Side-chain edits to a minibinder for a bacterial DUF86 domain-containing protein

A glycine, the one residue without a side chain, lies between an alanine and a serine on a helix at the binding site of the target, a bacterial DUF86 domain-containing protein. Aromatic residues lie nearby, and charged ones line the rim.

Target sequence: MTQNDYIQNLANDLDLLEKSLSWLQRSYVICQRFGNREEYSADQFDAIEALTSRYARTSDILIQKIFRSIDKVELEDQGTMLDVVNRADKRGLFESIDEIRGIRDLRNKIAHEYSKEDLERLFEDVMRFTPRIHAIAGSVFAYCSRFGITRKEKA

Starting 80-residue binder: MSKEEKKKLFEEAEKVQIEVYELYLELRKQGKVDDELRALASEAFTIFALMFIMGVDNLDAETLKKKIKKFEEVLKKQKQ

In silico complex, binder last:
Amino acid sequence: MTQNDYIQNLANDLDLLEKSLSWLQRSYVICQRFGNREEYSADQFDAIEALTSRYARTSDILIQKIFRSIDKVELEDQGTMLDVVNRADKRGLFESIDEIRGIRDLRNKIAHEYSKEDLERLFEDVMRFTPRIHAIAGSVFAYCSRFGITRKEKA
Amino acid sequence: MSKEEKKKLFEEAEKVQIEVYELYLELRKQGKVDDELRALASEAFTIFALMFIMGVDNLDAETLKKKIKKFEEVLKKQKQ
């Protein structure tokens, strides 16, 4: 593959990220309206499950796919996940490695959720971390402009 | 807002967000990022992502223009 091929792959991956972010944001706004945490209806729990699923998908696209795709464009695609995260850190794509660890830990908890009580705890965490996903995505879009990849305004 | 006005606002916002990111990255390499700059950069990155997700129509245009002007002022100050 040439560098232009990697740049095109990165552009495609950024389109996927944008689409996933749009679904996550839709769920985030819906779930923000629930307010108090006394009790949730069945429909509200369905919305929270969608939120947590969309958070997990978006975090995987961002950390597993986007960070690696940037590495490939820069011809630095070897090493462990820690190496990938360290390169993304040097690119200023997030505030700290602890932030990425927190995002990944929450994603892993979502994969193992089994109860209503677990879902309520996950909801609090997902609502807290989703704004961090927004900021990281913005950094990614800004960084990738150096490759001639720009995002188009919505019609 | 006309289609042409939206395009101009989007392009202006994108330019400023990229400049904020590049300055942030440069200052970070120098160890010169304090909490105030970090918060400003985080706000800028969040707005940029939301522009793509929601479009500039769903953002308050007057508020966005104020934020763009503020970011430009910070950029000018930090480059000196």

All structures and outcomes here are computed, so each change in binding is a prediction and not a measurement. Every variant is made from, and compared with, the best design so far, called the incumbent. Edits always refer to the binder.

F45N/I53Y scores below the starting design. On the binder's second helix, Asn45 stays against target Ala135, Gly138 and Ser139 and adds a hydrogen bond to the serine. Tyr53 reaches target His134 and Phe141 but gives up Gln25 and Lys154. Binder Phe48 and Ala49 lose packing, which may outweigh the gains.

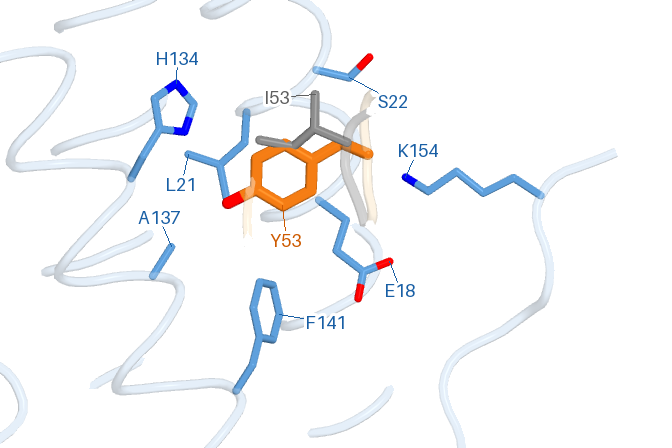
I53Y near target Leu21, Ser22, His134 and Phe141, with the old side chain gray, the new one orange and target residues blue. Here and below, any dashes link polar atoms that lie close in one sampled model; the description keeps to bonds found in a majority of the models.

F10Y/Y21F/A49L/G55S is predicted to be strongly deleterious. No reliable placement emerges for this variant. Y21F removes the hydroxyl that presumably bonds to the backbone of target Arg91, and A49L adds bulk against target Ala137, but neither can be singled out.

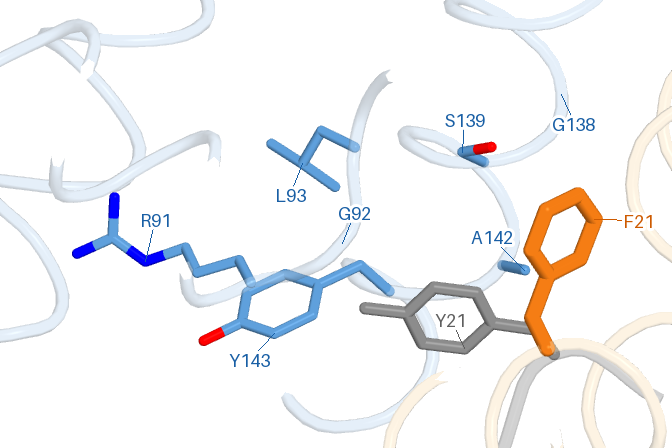
Y21F, laid onto the incumbent's pose, with target Arg91, Ser139, Ala142 and Tyr143.

I18F/Y21H ranks worse. On the binder's first helix, position 18 only grazes target Ala142 and Ser145 with either side chain. His21 keeps the tyrosine's partners and adds a hydrogen bond to the backbone of target Gly92, so the contacts do not explain the decline.

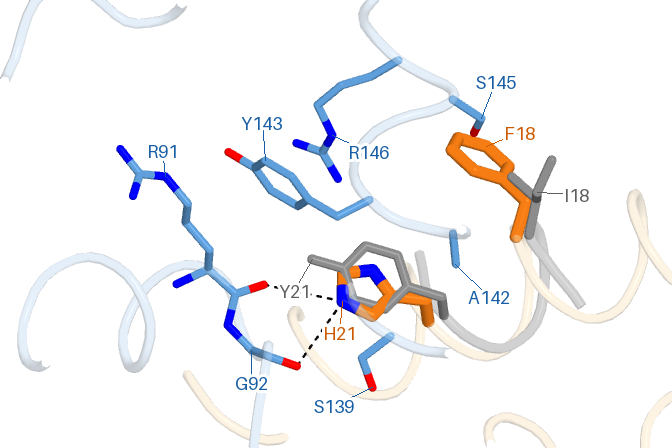
Y21H and I18F with target Arg91, Gly92, Ala142 and Ser145.

The predicted effect of F10A/E22V/Y24E/F52N is strongly negative, and the binder's position becomes uncertain. The edits remove the acid paired with target Arg146 and the rings lying against target Phe141 and the Arg151 to Glu153 loop, plausibly too much to lose together.

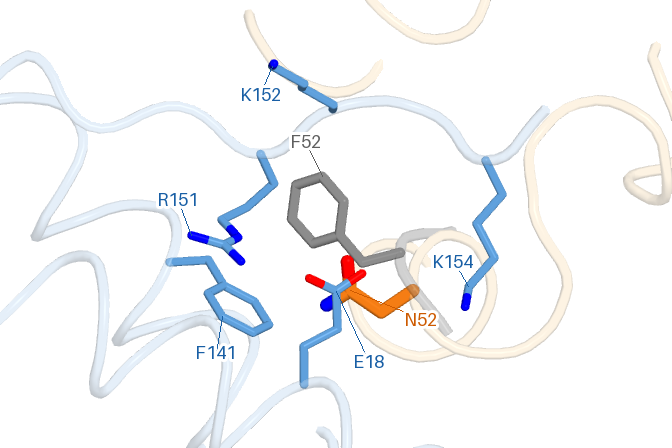
F52N, superimposed on the incumbent's pose, with target Phe141, Arg151 and Lys152.

K6R/F45A scores above the starting design and becomes the incumbent. Arg6 brushes target Glu153, where lysine had no lasting contact. Ala45 still meets target Ala135 and Gly138 but no longer Ser139. A methyl group may let the helices sit together more comfortably than a ring does, although this variant cannot divide the credit.

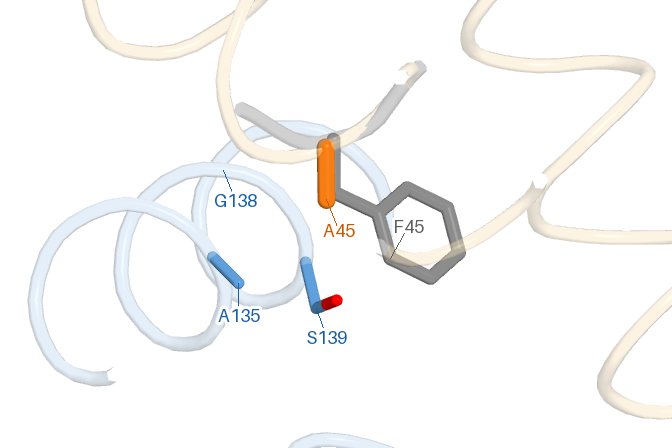
F45A opposite target Ala135, Gly138 and Ser139.

L25E/S42Q is expected to hurt. Position 25 trades packing against target Arg91 for a salt bridge to Arg146, while binder Glu22 loses its own bridge to that arginine. The new pair thus appears merely to replace an old one. Position 42 shifts its hydrogen bond from target Arg132 to Glu95.

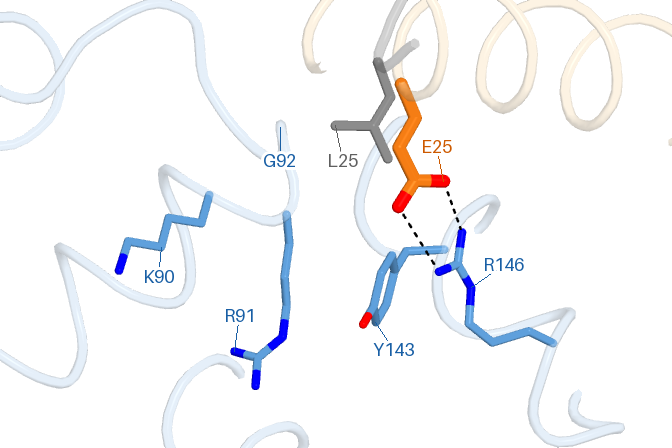
L25E with target Arg91 and Arg146.

Y24K is predicted to be beneficial and is carried forward. The tyrosine only skimmed target Gly92, Phe94 and Glu95, whereas lysine forms a salt bridge with Glu95, as binder Arg38 now does too. Positive charge seems to suit this acidic spot better than a loosely placed ring.

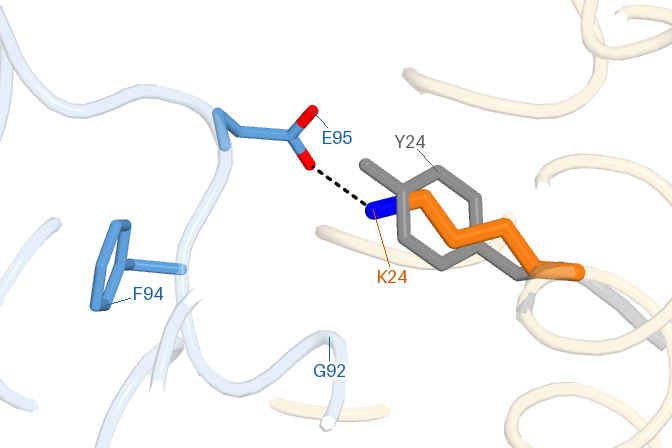
Y24K beside target Gly92, Phe94 and Glu95.

F10M/I18M/Y21E/F52D ranks far worse, with no dependable model of the complex. Acids replace the rings that covered target Ala142, Tyr143 and Phe141. Stripping water from a carboxylate to bury it is costly, which may contribute.

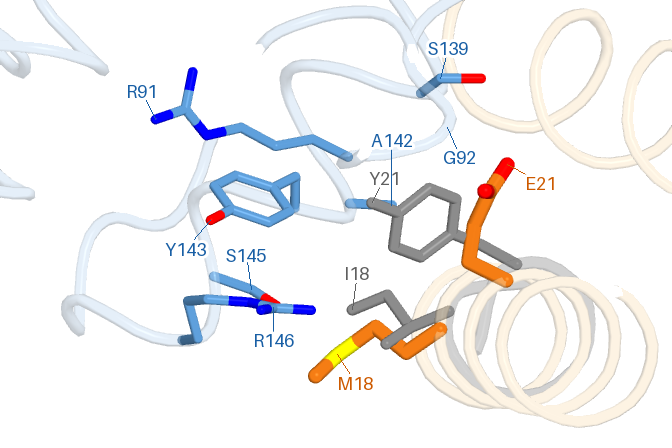
Y21E and I18M, laid onto the incumbent's pose, with target Arg91, Ala142 and Tyr143.

K24H/L25Y/R38H/M54H scores far below the incumbent. Tyr25 and His54 preserve contact with target Arg91 and Gln25, respectively, but positions 24 and 38 lose their salt bridges to target Glu95. Histidine is mostly uncharged at neutral pH, making it a likely poor substitute there.

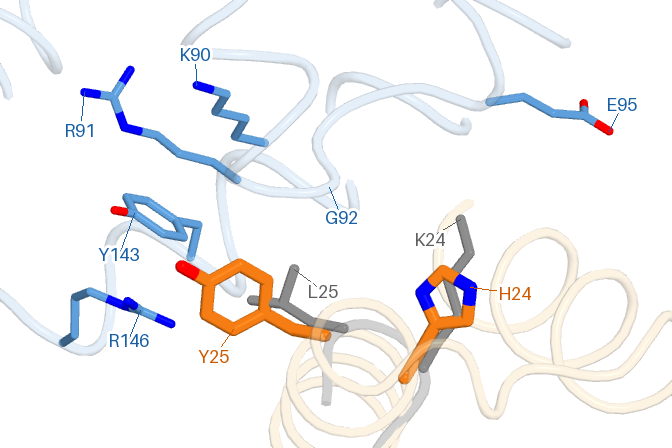
L25Y and K24H with target Arg91, Gly92 and Glu95.

Y21H alone is expected to hurt greatly. Histidine keeps the hydrogen bond to the backbone of target Arg91 and touches Gly92 and Tyr143, but leaves Ser139 and Ala142. Binder Phe48 also loses packing, and Arg38 its salt bridge. In this background, the smaller ring apparently cannot span the target's loop and helix as tyrosine does.

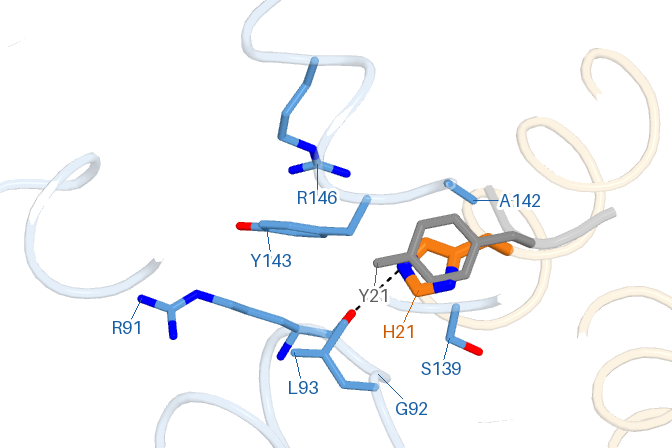
Y21H with target Arg91, Gly92, Ser139, Ala142 and Tyr143.

For S2T, the predicted effect is negative. Neither residue at this loop position near the binder's amino terminus engages the target steadily. Binder Phe10 gains target Lys152 and binder Ala49 loses target Ala137, but these distant shifts offer no clear explanation.

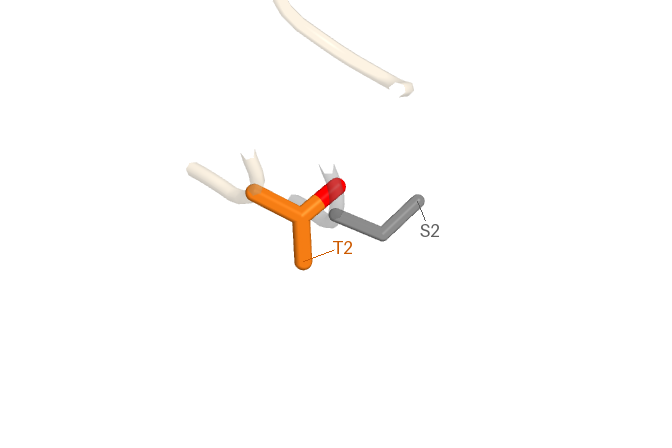
S2T, with no target residue near enough to draw.

The reversion A45F is predicted to be strongly deleterious. The ring regains target Ser139, yet binder Leu25, Phe48 and Ala49 part from target Arg91, Gly138 and Ala137, respectively. This isolates position 45 and suggests that bulk opposite the glycine props the interface apart.

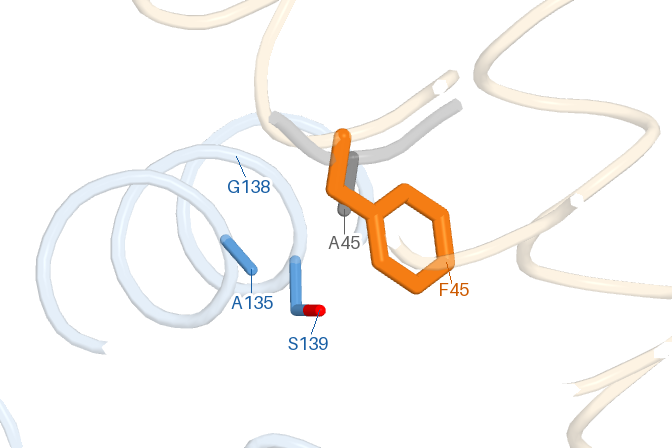
A45F facing target Ala135, Gly138 and Ser139.

A45Y ranks far worse as well. Tyrosine reaches target Ser139, while binder Tyr21 loses that contact and Leu25 and Phe48 again lose packing. The common problem is probably size, which an added hydroxyl does not relieve.

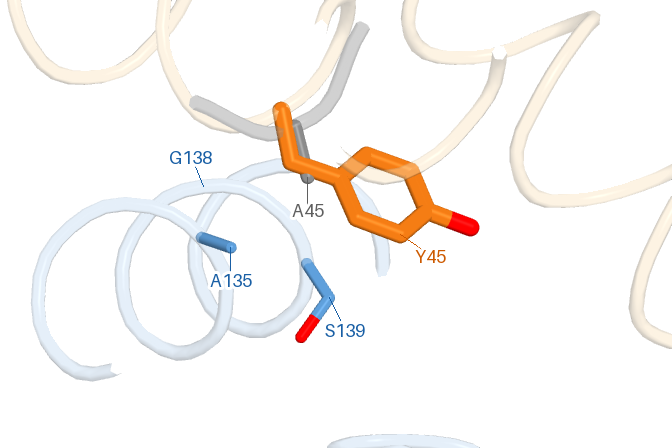
A45Y facing target Ala135, Gly138 and Ser139.

Y21A scores below the incumbent. Alanine retains none of the tyrosine's hydrogen bonding or packing, and binder Glu22 separates from target Arg146. The penalty is milder than for histidine alone, so side-chain length cannot be the whole explanation. New contacts from binder Phe10 and Leu25 may partly compensate.

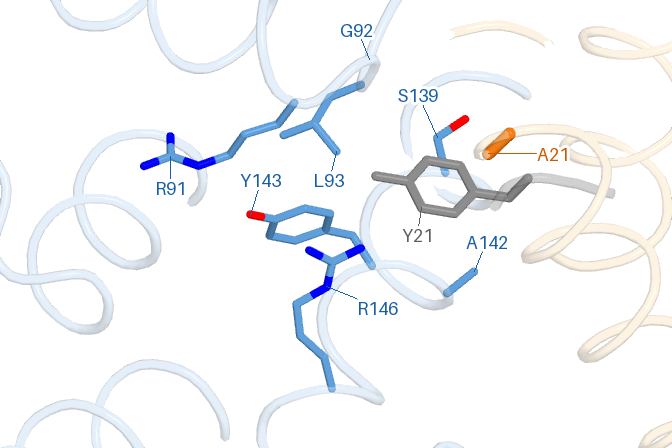
Y21A with target Arg91, Ser139, Tyr143 and Arg146.

E22M is predicted to be deleterious. The salt bridge to target Arg146 gives way to a glancing contact, with no other change in contacts. Methionine has comparable reach, so the charge is probably what matters.

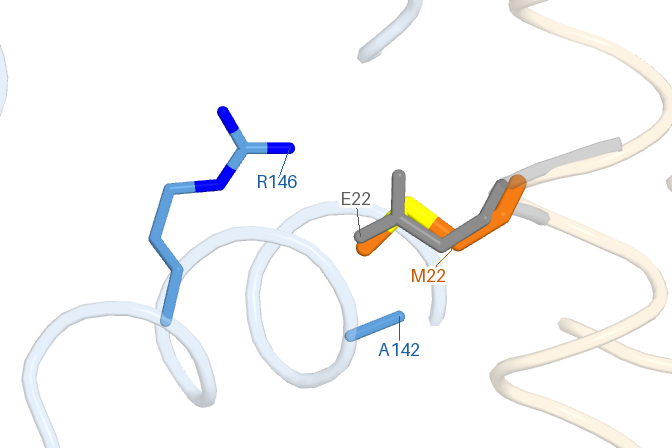
E22M near target Ala142 and Arg146.

Y21Q/E22Y/L25H/T46M has a large negative predicted effect. Gln21 hydrogen-bonds to target Ser139, His25 bonds to the backbone of target Lys90, and Met46 settles against target Pro131 and Ala135. These additions apparently fail to offset losing the binder's Tyr21 interactions and Glu22 salt bridge.

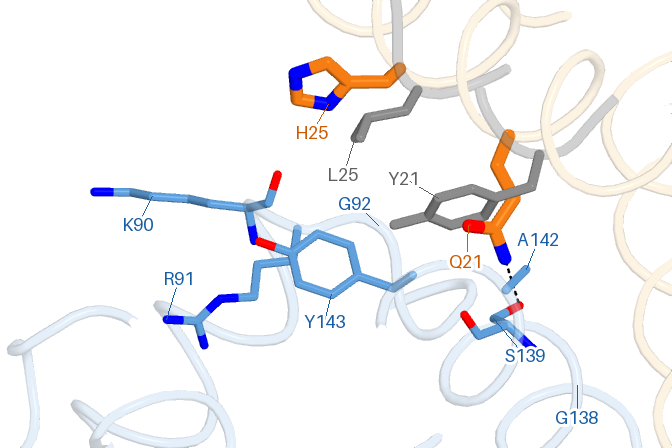
Y21Q and L25H with target Lys90, Arg91, Ser139 and Tyr143.

V16I/F52V/I53A/K77R ranks better and becomes the incumbent. Val52 keeps target Phe141 and Arg151 while exchanging Lys152 for Glu18. Ala53 gives up target Glu18 and Gln25 but stays against Leu21 and Ser22, and its backbone now hydrogen-bonds to that serine. Binder Gln17 gains a bond to the backbone of target Gly138, and binder Phe10 covers more of the target's terminal loop, although binder Leu25 and Phe48 shed contacts. Smaller side chains may allow a closer fit at the end of the second helix. Ile16 and Arg77 make no persistent target contact, but an indirect contribution cannot be excluded.

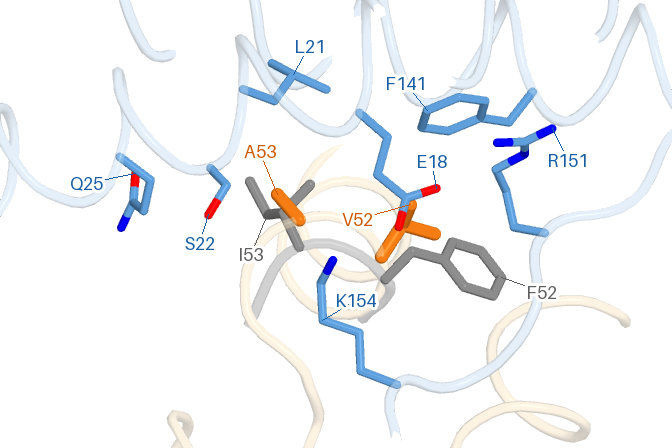
I53A and F52V with target Glu18, Leu21, Ser22, Phe141 and Arg151.

K24S/F48T is expected to hurt severely, and the binder can no longer be placed with confidence. Serine lacks the charge that paired with target Glu95, and threonine lacks the ring that rested on target Phe141 and Arg151. Either loss, or both, could be responsible.

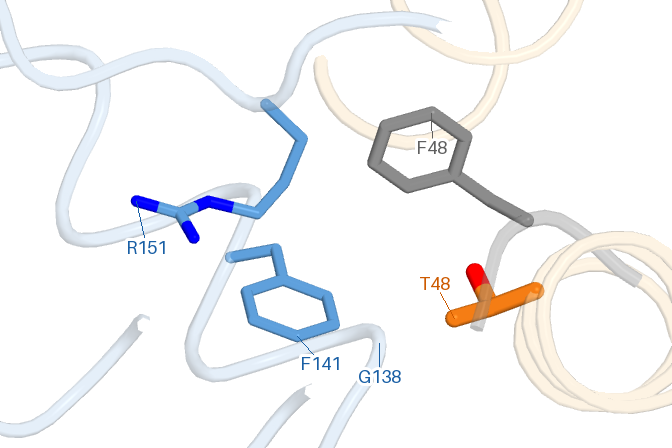
F48T, superimposed on the incumbent's pose, with target Gly138, Phe141 and Arg151.

M54Q is predicted to be roughly neutral and is not adopted. Glutamine remains against target Gln25 and replaces packing on Ser22 with hydrogen bonds to its backbone and side chain. Such bonds compete with water, which may explain the even trade.

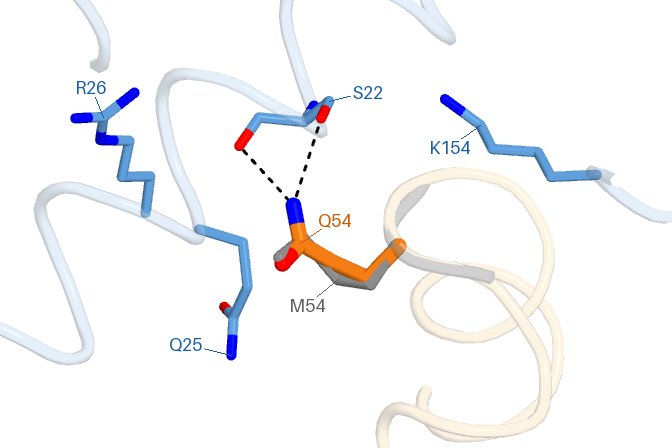
M54Q beside target Ser22, Gln25 and Arg26.

The best design overall is K6R/V16I/Y24K/F45A/F52V/I53A/K77R. It ranks far better than the start, and its interface is predicted with confidence.

Final sequence: MSKEERKKLFEEAEKIQIEVYELKLELRKQGKVDDELRALASEAATIFALMVAMGVDNLDAETLKKKIKKFEEVLKRQKQ

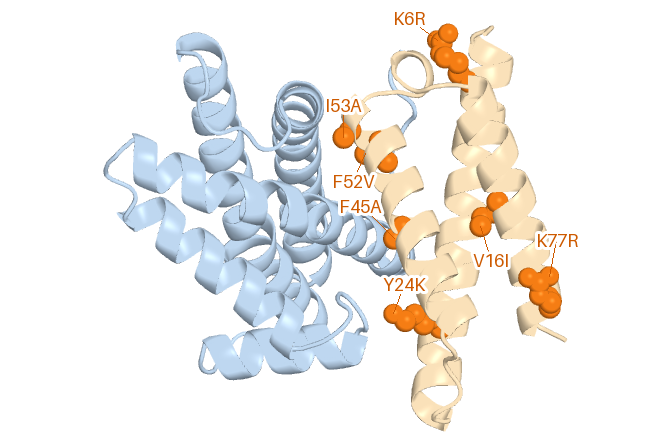
The final complex, with the target pale blue, the binder pale orange and side chains that differ from the start as orange spheres.

The predictions favor a binder that keeps its profile low opposite target Gly138, with alanine at position 45, and places its rings to either side. Binder Tyr21 links the backbone of target Arg91 to the Ser139, Ala142 and Tyr143 surface. Binder Phe48 lies against target Phe141 and Arg151, and binder Phe10 along the terminal loop, although neither is tested alone. Compact Val52 and Ala53 are favored as part of a combined edit, while position 54 accepts methionine or glutamine.

Around the rim, the predictions favor complementary charge: binder Glu22 for target Arg146, and binder Lys24 and Arg38 for target Glu95. The final model also pairs binder Arg6 and Arg28 with target Glu153 and Asp89, respectively. The changes to avoid are an aromatic ring at position 45, replacement of Tyr21, and removal of the charges facing target Arg146 and Glu95. An added hydrogen bond or salt bridge is not expected to help when it comes at the cost of established contacts.